Mutating a minibinder against the YecR-like lipoprotein of Enterobacteriaceae

Target sequence: MRKSLLALVASTLLLSGCAVQKQLVPTGGSKADGTVKMSYSFGMFESPKVNVQQGAQAAAQRCAAWGYSGAEPFGGYTSVCSQPSSSGCMETMVTMEYQCTGDLKK

Starting binder sequence: NNPPPEDAGKPNKNMLYAMIKFLRELAKKVEDEEVRKIAEERIEILKEAIDEIPEEPSPESEFLYELIFEELRQIYLILLAFLQ

In silico complex, binder last:
Amino acid sequence: MRKSLLALVASTLLLSGCAVQKQLVPTGGSKADGTVKMSYSFGMFESPKVNVQQGAQAAAQRCAAWGYSGAEPFGGYTSVCSQPSSSGCMETMVTMEYQCTGDLKK
Amino acid sequence: NNPPPEDAGKPNKNMLYAMIKFLRELAKKVEDEEVRKIAEERIEILKEAIDEIPEEPSPESEFLYELIFEELRQIYLILLAFLQ
Repeated sequence: MRKSLLALVASTLLLSGCAVQKQLVPTGGSKADGTVKMSYSFGMFESPKVNVQQGAQAAAQRCAAWGYSGAEPFGGYTSVCSQPSSSGCMETMVTMEYQCTGDLKK
Repeated sequence: NNPPPEDAGKPNKNMLYAMIKFLRELAKKVEDEEVRKIAEERIEILKEAIDEIPEEPSPESEFLYELIFEELRQIYLILLAFLQ
């Protein structure tokens, strides 16, 4: 084991991690297409924790308000840098997309 | 449900190198010579540790990325405390 890795392991015994809870909020979509985009963002030094069930429920509620029956995720996510810098990305925005299910009620 | 979106915030080499670059510049702004030198030395030790992690995904590499992330975050907090 390299000295750098050993020093790292010894140091972590004295530290505690701090995760930041993030809420998924609607950031886009289309009633006509039956799509909802739910997003969160995190900074370079943040360890985000996301409640994906909260996001799924929010997407389903938005689909229901349009007259659909529910929502299902497309799976996966997209990430974009929302605040670039010379060092790299200072803030990243993560977007999940959902497909509204059922027929749109007239 | 097993969605991968919560994995978007997991540290990877590119994120850790960006943190290294940012911390190098931040440390230059600290006037306390002892704090600056300790921070700069530790930043470079962690950069070398990142370099040594195999590119192959493994539970060991993911664990090391998370450990290095936490060390870099602690350096960040320390540097912020001394930028007065």

Nothing here has been measured: all structures and all effects on binding are a model's predictions.

1. What do L67A and F69Y do in the binder's fourth helix? Result: The mutant is expected to be a much weaker binder. Leu67 lies against target Leu8 and Thr12, whereas alanine only grazes Val9. Tyr69 adds hydrogen bonds to the target backbone from Phe45 to Ser47, but binder Arg73 loses Phe45. The new polar contacts may not repay the lost nonpolar ones.

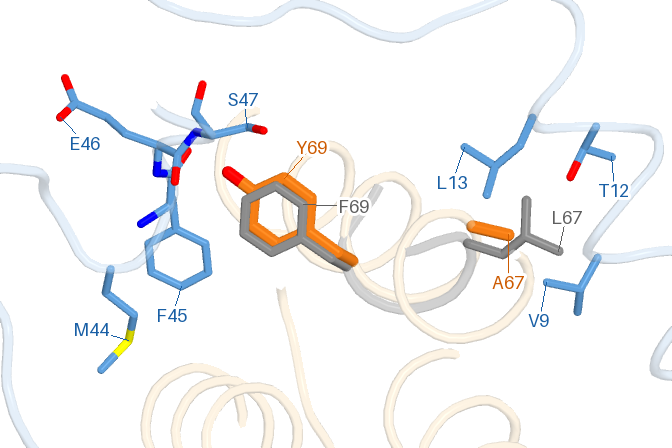
F69Y and L67A near target Val9, Thr12 and Phe45 to Ser47, with old side chains gray, new ones orange and target residues blue. The close-ups each come from a single predicted structure, whose polar contacts are dashed; a bond that most other predictions lack is treated as absent in the text.

2. How does A8F in the first helix fare with L46E in the third? Result: Together they are expected to reduce affinity sharply. Phe8 meets target Tyr77 and Val94, as alanine does, but the binder shifts and its Phe69 loses target Ser47. Position 46 makes no lasting target contact. The ring may crowd the interface, or the new charge may disturb the binder's fold.

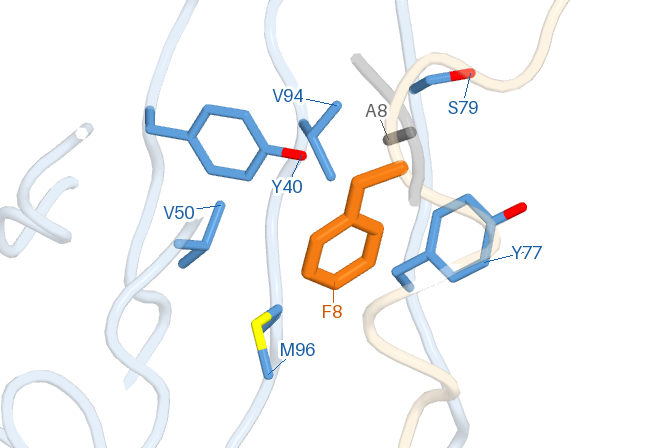
A8F beside target Tyr40, Tyr77 and Val94.

3. What follows from R42L and A49L, both in the third helix? Result: Predicted affinity is essentially unchanged. Neither original residue holds on to the target. Leu42 only brushes target Leu5 and Leu49 finds no partner, so the added nonpolar surface goes largely unused.

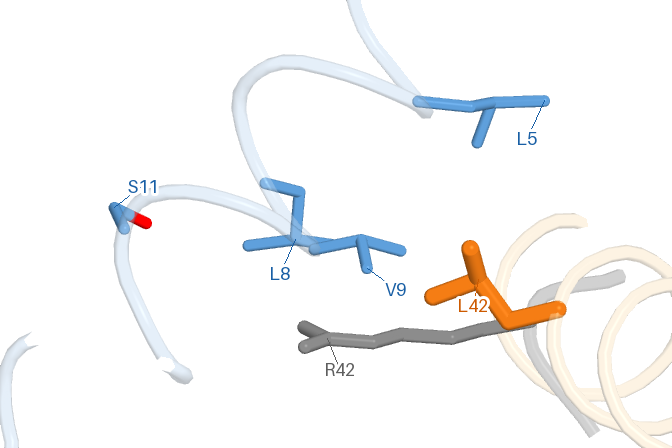
R42L near target Leu5, Leu8 and Val9.

4. What if A8F is paired with F22W in the second helix? Result: This mutant comes out far behind in the prediction. In the parent sequence, Ala8 touches target Tyr77 and Val94, while Phe22 nestles among Met44, Phe45, Ser87 and Met90. With both enlarged, the binder cannot be placed reliably. Crowding is plausible, though either site could be responsible.

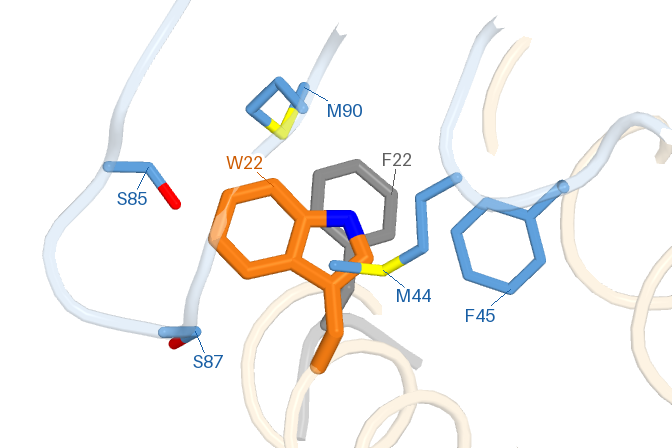
F22W with target Met44, Phe45, Ser87 and Met90.

5. How do E6Q in the first helix and E52D in the third affect binding? Result: The mutant is about level with the parent sequence in the prediction. Gln6 gives up glutamate's faint contact with target Tyr40 and Val52, while binder Ala8 gains a backbone hydrogen bond to Tyr77. Position 52 of the binder stays acidic and has no regular target partner.

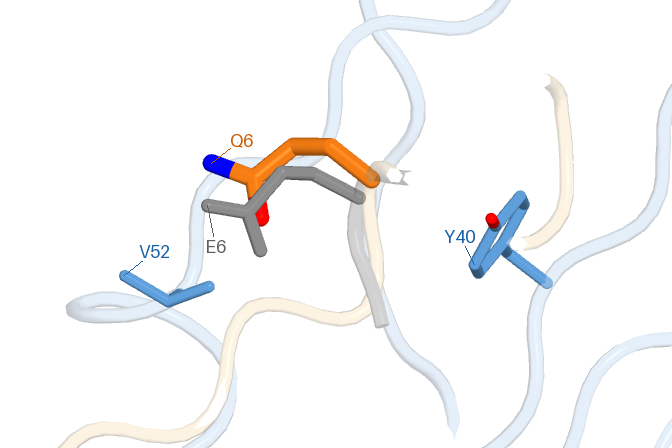
E6Q near target Tyr40 and Val52.

6. What happens with two tyrosines, G9Y in the first helix and F22Y in the second? Result: A weaker binder is expected. Gly9 scarcely reaches the target, whereas Tyr9 rests against Phe42 and Pro48 and hydrogen-bonds to the latter's backbone. Tyr22 keeps phenylalanine's partners, and binder Pro5 loses target Tyr77. Bulk at 9 or a hydroxyl at 22 may carry a cost, but the contacts do not settle it.

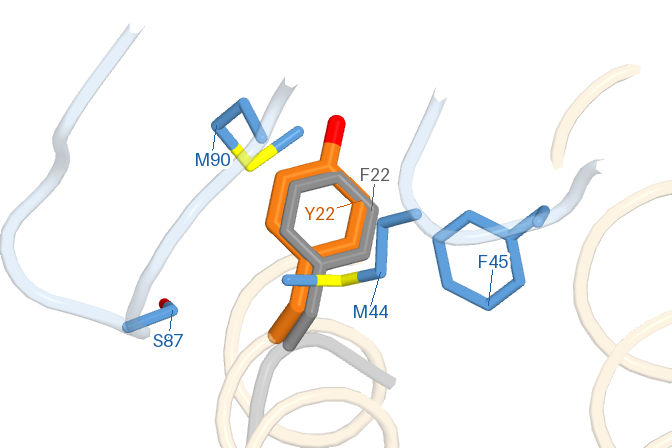
F22Y with target Met44, Phe45, Ser87 and Met90.

7. Where does M15F in the second helix, together with R42K, leave the design? Result: It comes out far behind in the prediction. Phe15 trades methionine's light touch on target Phe42 for contact with Met44, and binder Glu70 gains a hydrogen bond to the backbone of target Gly17. Lys42, like arginine, stays clear of the target. These contacts do not explain the drop.

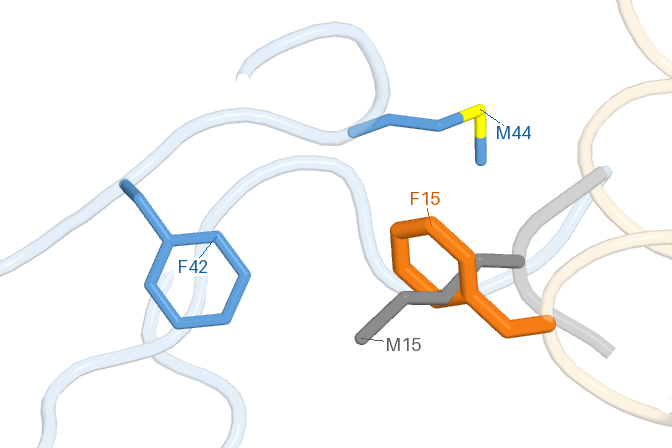
M15F beside target Phe42 and Met44.

8. What is the effect of F22H with R73Y in the fourth helix? Result: Little change in affinity is expected. His22 keeps all of phenylalanine's partners, perhaps because it too is a flat ring. Position 73 leaves target Phe45 for Gly17 and Cys18, and binder Phe69 exchanges Ser47 for Cys18. Gains and losses may balance.

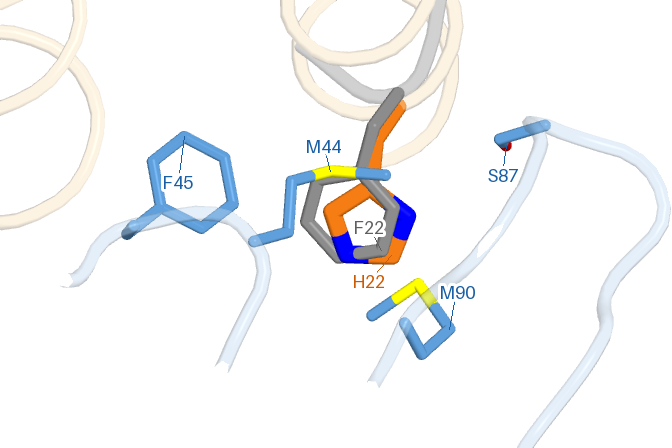
F22H with target Met44, Phe45, Ser87 and Met90.

9. How does F69Y fare alongside L67M? Result: The pair is expected to reduce affinity greatly. Met67 keeps neither of leucine's contacts with target Leu8 and Thr12, although binder Gln74 picks up Thr12. Tyr69 hydrogen-bonds to the backbone of target Phe45 and Glu46 but no longer leans on Glu46 or Ser47. As in mutant 1, losing the leucine cannot be separated from adding the hydroxyl.

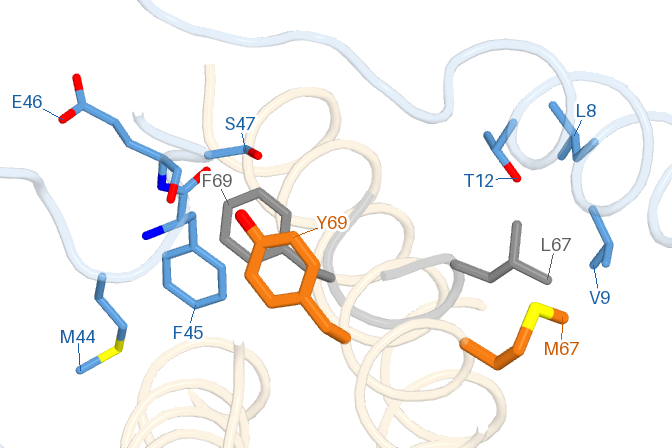
F69Y and L67M near target Leu8, Thr12 and Phe45 to Ser47.

10. What do two aspartates do, A8D in the first helix and E71D in the fourth? Result: The mutant is expected to be a far weaker binder. No dependable complex emerges. Asp8 would put a charge where alanine meets target Tyr77 and Val94, which is probably costly. Asp71 is shorter than the glutamate that reaches target Leu8, and may also contribute.

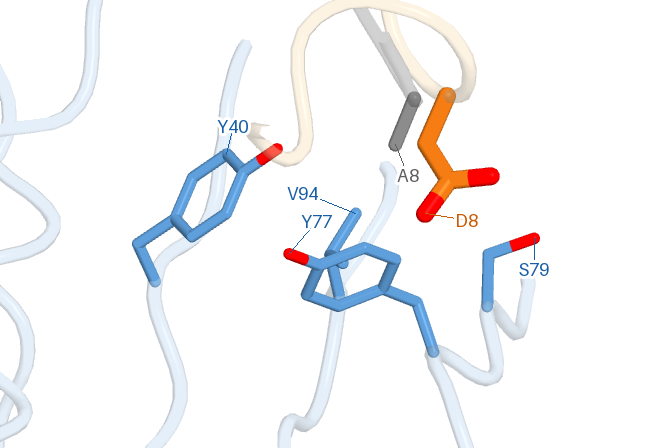
A8D beside target Tyr40, Tyr77 and Val94.

11. What about I45G in the third helix with E71L? Result: Predicted affinity stays about the same. Position 45 has no lasting target contact either way. Leu71 gives up glutamate's contact with target Leu8 and just skims Thr12, suggesting that neither that contact nor the charge is essential.

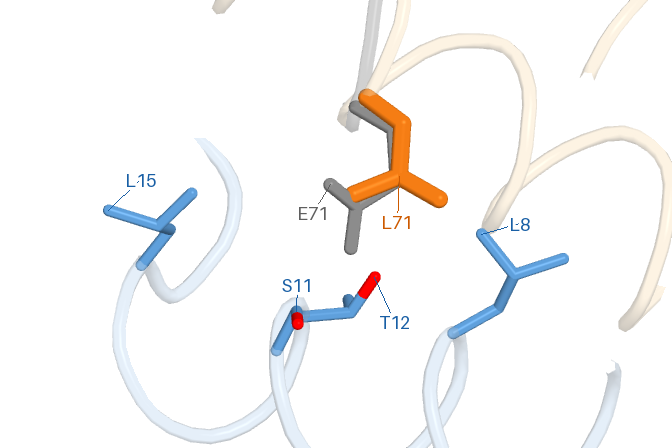
E71L near target Leu8, Thr12 and Leu15.

12. How do the aromatic mutations L46F and R73W compare with the parent sequence? Result: They come out far behind in the prediction. Trp73 keeps arginine's contact with target Phe45 and adds Gly17 and Cys18, so lost contact is not the explanation. Phe46 does not engage the target. Both mutants replacing binder Leu46 fare badly, which could reflect a role in the fold, though neither isolates it.

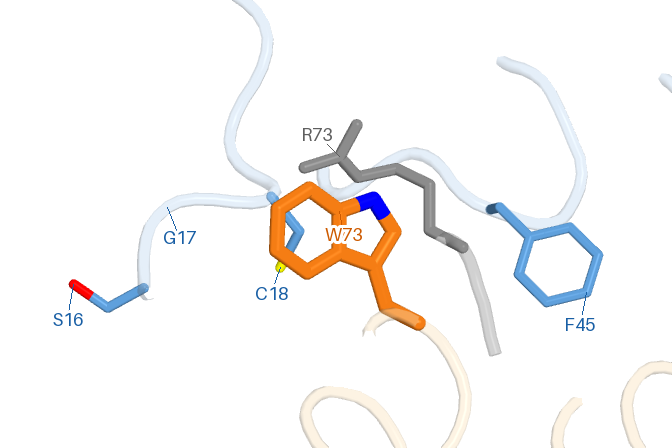
R73W with target Gly17, Cys18 and Phe45.

13. What comes of L23W in the second helix with E71S? Result: A steep reduction in affinity is expected. In the parent sequence, Leu23 touches target Phe45 and Glu71 touches Leu8, but the mutant's placement is uncertain. Since mutant 11 tolerates losing Glu71, the bulky tryptophan is the likelier cause, though serine is not ruled out.

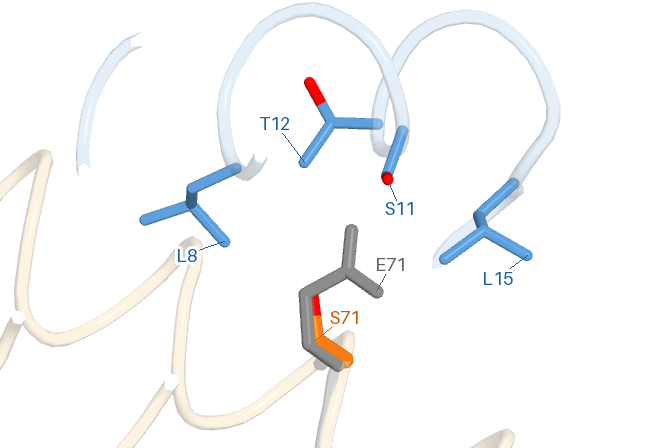
E71S, overlaid on the parent sequence's pose, near target Leu8, Thr12 and Leu15.

14. What do P4N in the opening loop and A8P do? Result: The mutant is expected to be a weaker binder. Asn4 meets target Tyr77 more fully than proline does, and Pro8 keeps alanine's contacts with Tyr77 and Val94, yet the binder sits differently. Proline lacks a backbone NH and may distort the first helix.

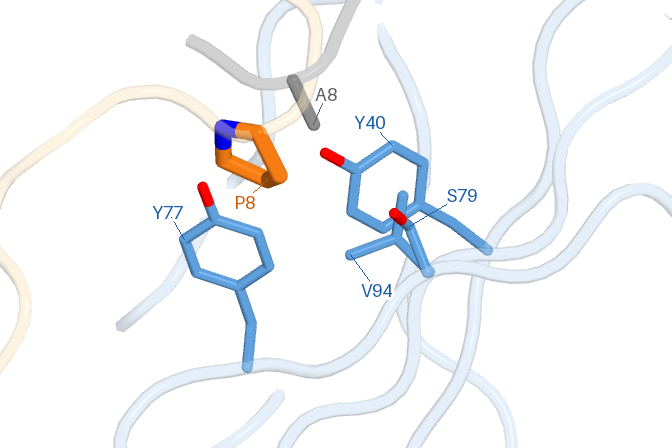
A8P beside target Tyr40, Tyr77 and Val94.

15. How does F22L fare with R42K? Result: The pair comes out behind in the prediction. Leu22 still reaches target Met44, Phe45, Ser87 and Met90, but the binder moves and its Pro5 loses Tyr77. Leucine may fit less well than a flat ring. Lys42 has no stable target contact, but it also occurs in mutant 7 and could share the blame.

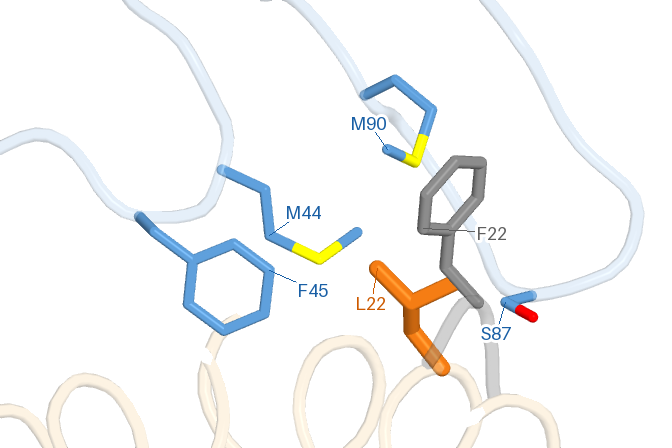
F22L with target Met44, Phe45, Ser87 and Met90.

16. What if E6Q is combined with F69M? Result: This is expected to reduce affinity. Phe69 covers target Phe45, Glu46 and Ser47, whereas methionine only glances off Met44, Glu46 and Ser47, and the binder repositions. Gln6 again loses its faint contacts. Because mutant 5 tolerates E6Q, the missing ring is the more probable cause.

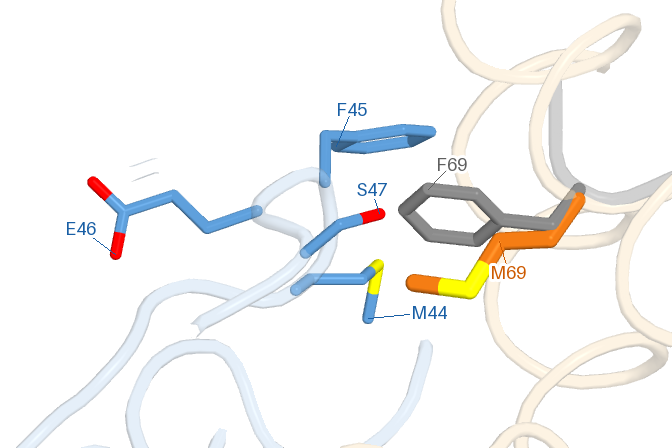
F69M near target Met44, Phe45, Glu46 and Ser47.

17. What do P3N in the opening loop and G9A do? Result: The mutant is expected to be a stronger binder. Asn3 reaches target Tyr77, which Pro3 does not, although binder Pro5 loses it. Ala9 turns glycine's marginal contact into packing against target Phe42 and Pro48. Binder Glu6 now meets Lys49 and Val50, hydrogen-bonding to the latter's backbone. A methyl group may fill a small gap and steady the helix, but the credit cannot be divided. Both mutations are carried into the parent sequence.

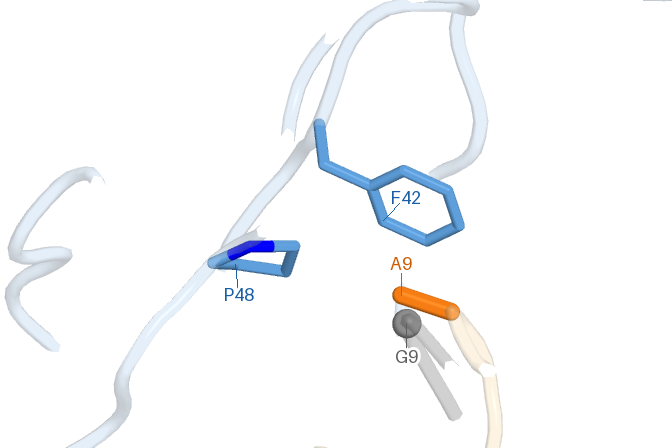
G9A beside target Phe42 and Pro48.

18. How do P4N and Q74E, in the fourth helix, affect this parent sequence? Result: They are expected to enhance affinity. Asn4 grazes target Val52 as well as the Tyr77 that proline brushes. Gln74 has no persistent contact in this parent, and Glu74 only skims target Leu15. The gains lie elsewhere: binder Pro5 regains Tyr77, Glu6 forms a salt bridge with Lys49, and Arg73 hydrogen-bonds to the backbone of Phe45. The effect therefore seems indirect. Both mutations are kept.

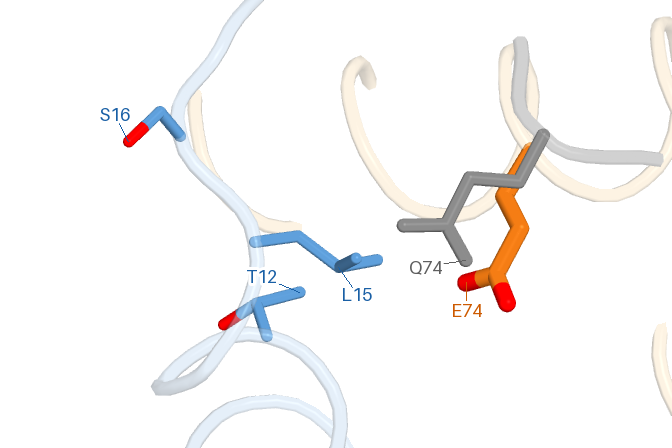
Q74E near target Thr12, Leu15 and Ser16.

The best design combines P3N, P4N, G9A and Q74E. It comes out far ahead of the starting binder in the prediction, with a confidently modelled interface.

Final sequence: NNNNPEDAAKPNKNMLYAMIKFLRELAKKVEDEEVRKIAEERIEILKEAIDEIPEEPSPESEFLYELIFEELREIYLILLAFLQ

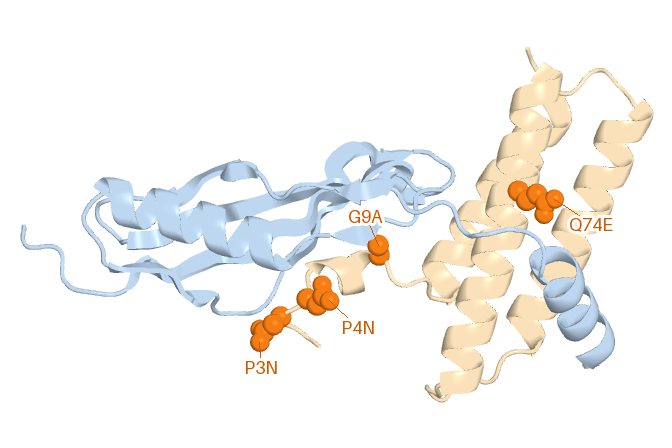
The whole final complex, with the target pale blue, the binder pale orange and side chains that differ from the start as orange spheres.

For this target, the predictions favor compact side chains where the binder's first helix meets the target's strands: Pro5 against Tyr40, Val52, Tyr77 and Met96, Ala8 against Tyr77 and Val94, and Ala9 against Phe42 and Pro48. They favor an acidic residue at binder position 6, paired with target Lys49, and asparagines in place of the prolines at 3 and 4. In the final model, the backbone of binder Asn2 also hydrogen-bonds to that of target Tyr77.

The other center is target Phe45, surrounded by binder Met19, Phe22, Leu23, Phe69, Arg73 and Tyr76, with Lys21 nearby hydrogen-bonding to the backbone of target Ser86. Here the predictions favor mostly nonpolar side chains of the present size, with phenylalanine at 69 and a modest flat ring at 22.

They disfavor bulk, charge or proline at binder position 8, tyrosine at 9, phenylalanine at 15, tryptophan at 22, 23 or 73, and replacing Phe69. Leu46 and Leu67 also seem best left alone, although neither is a firm contact in the final model. Every mutant carries two mutations, so each of these preferences is an inference from pairs.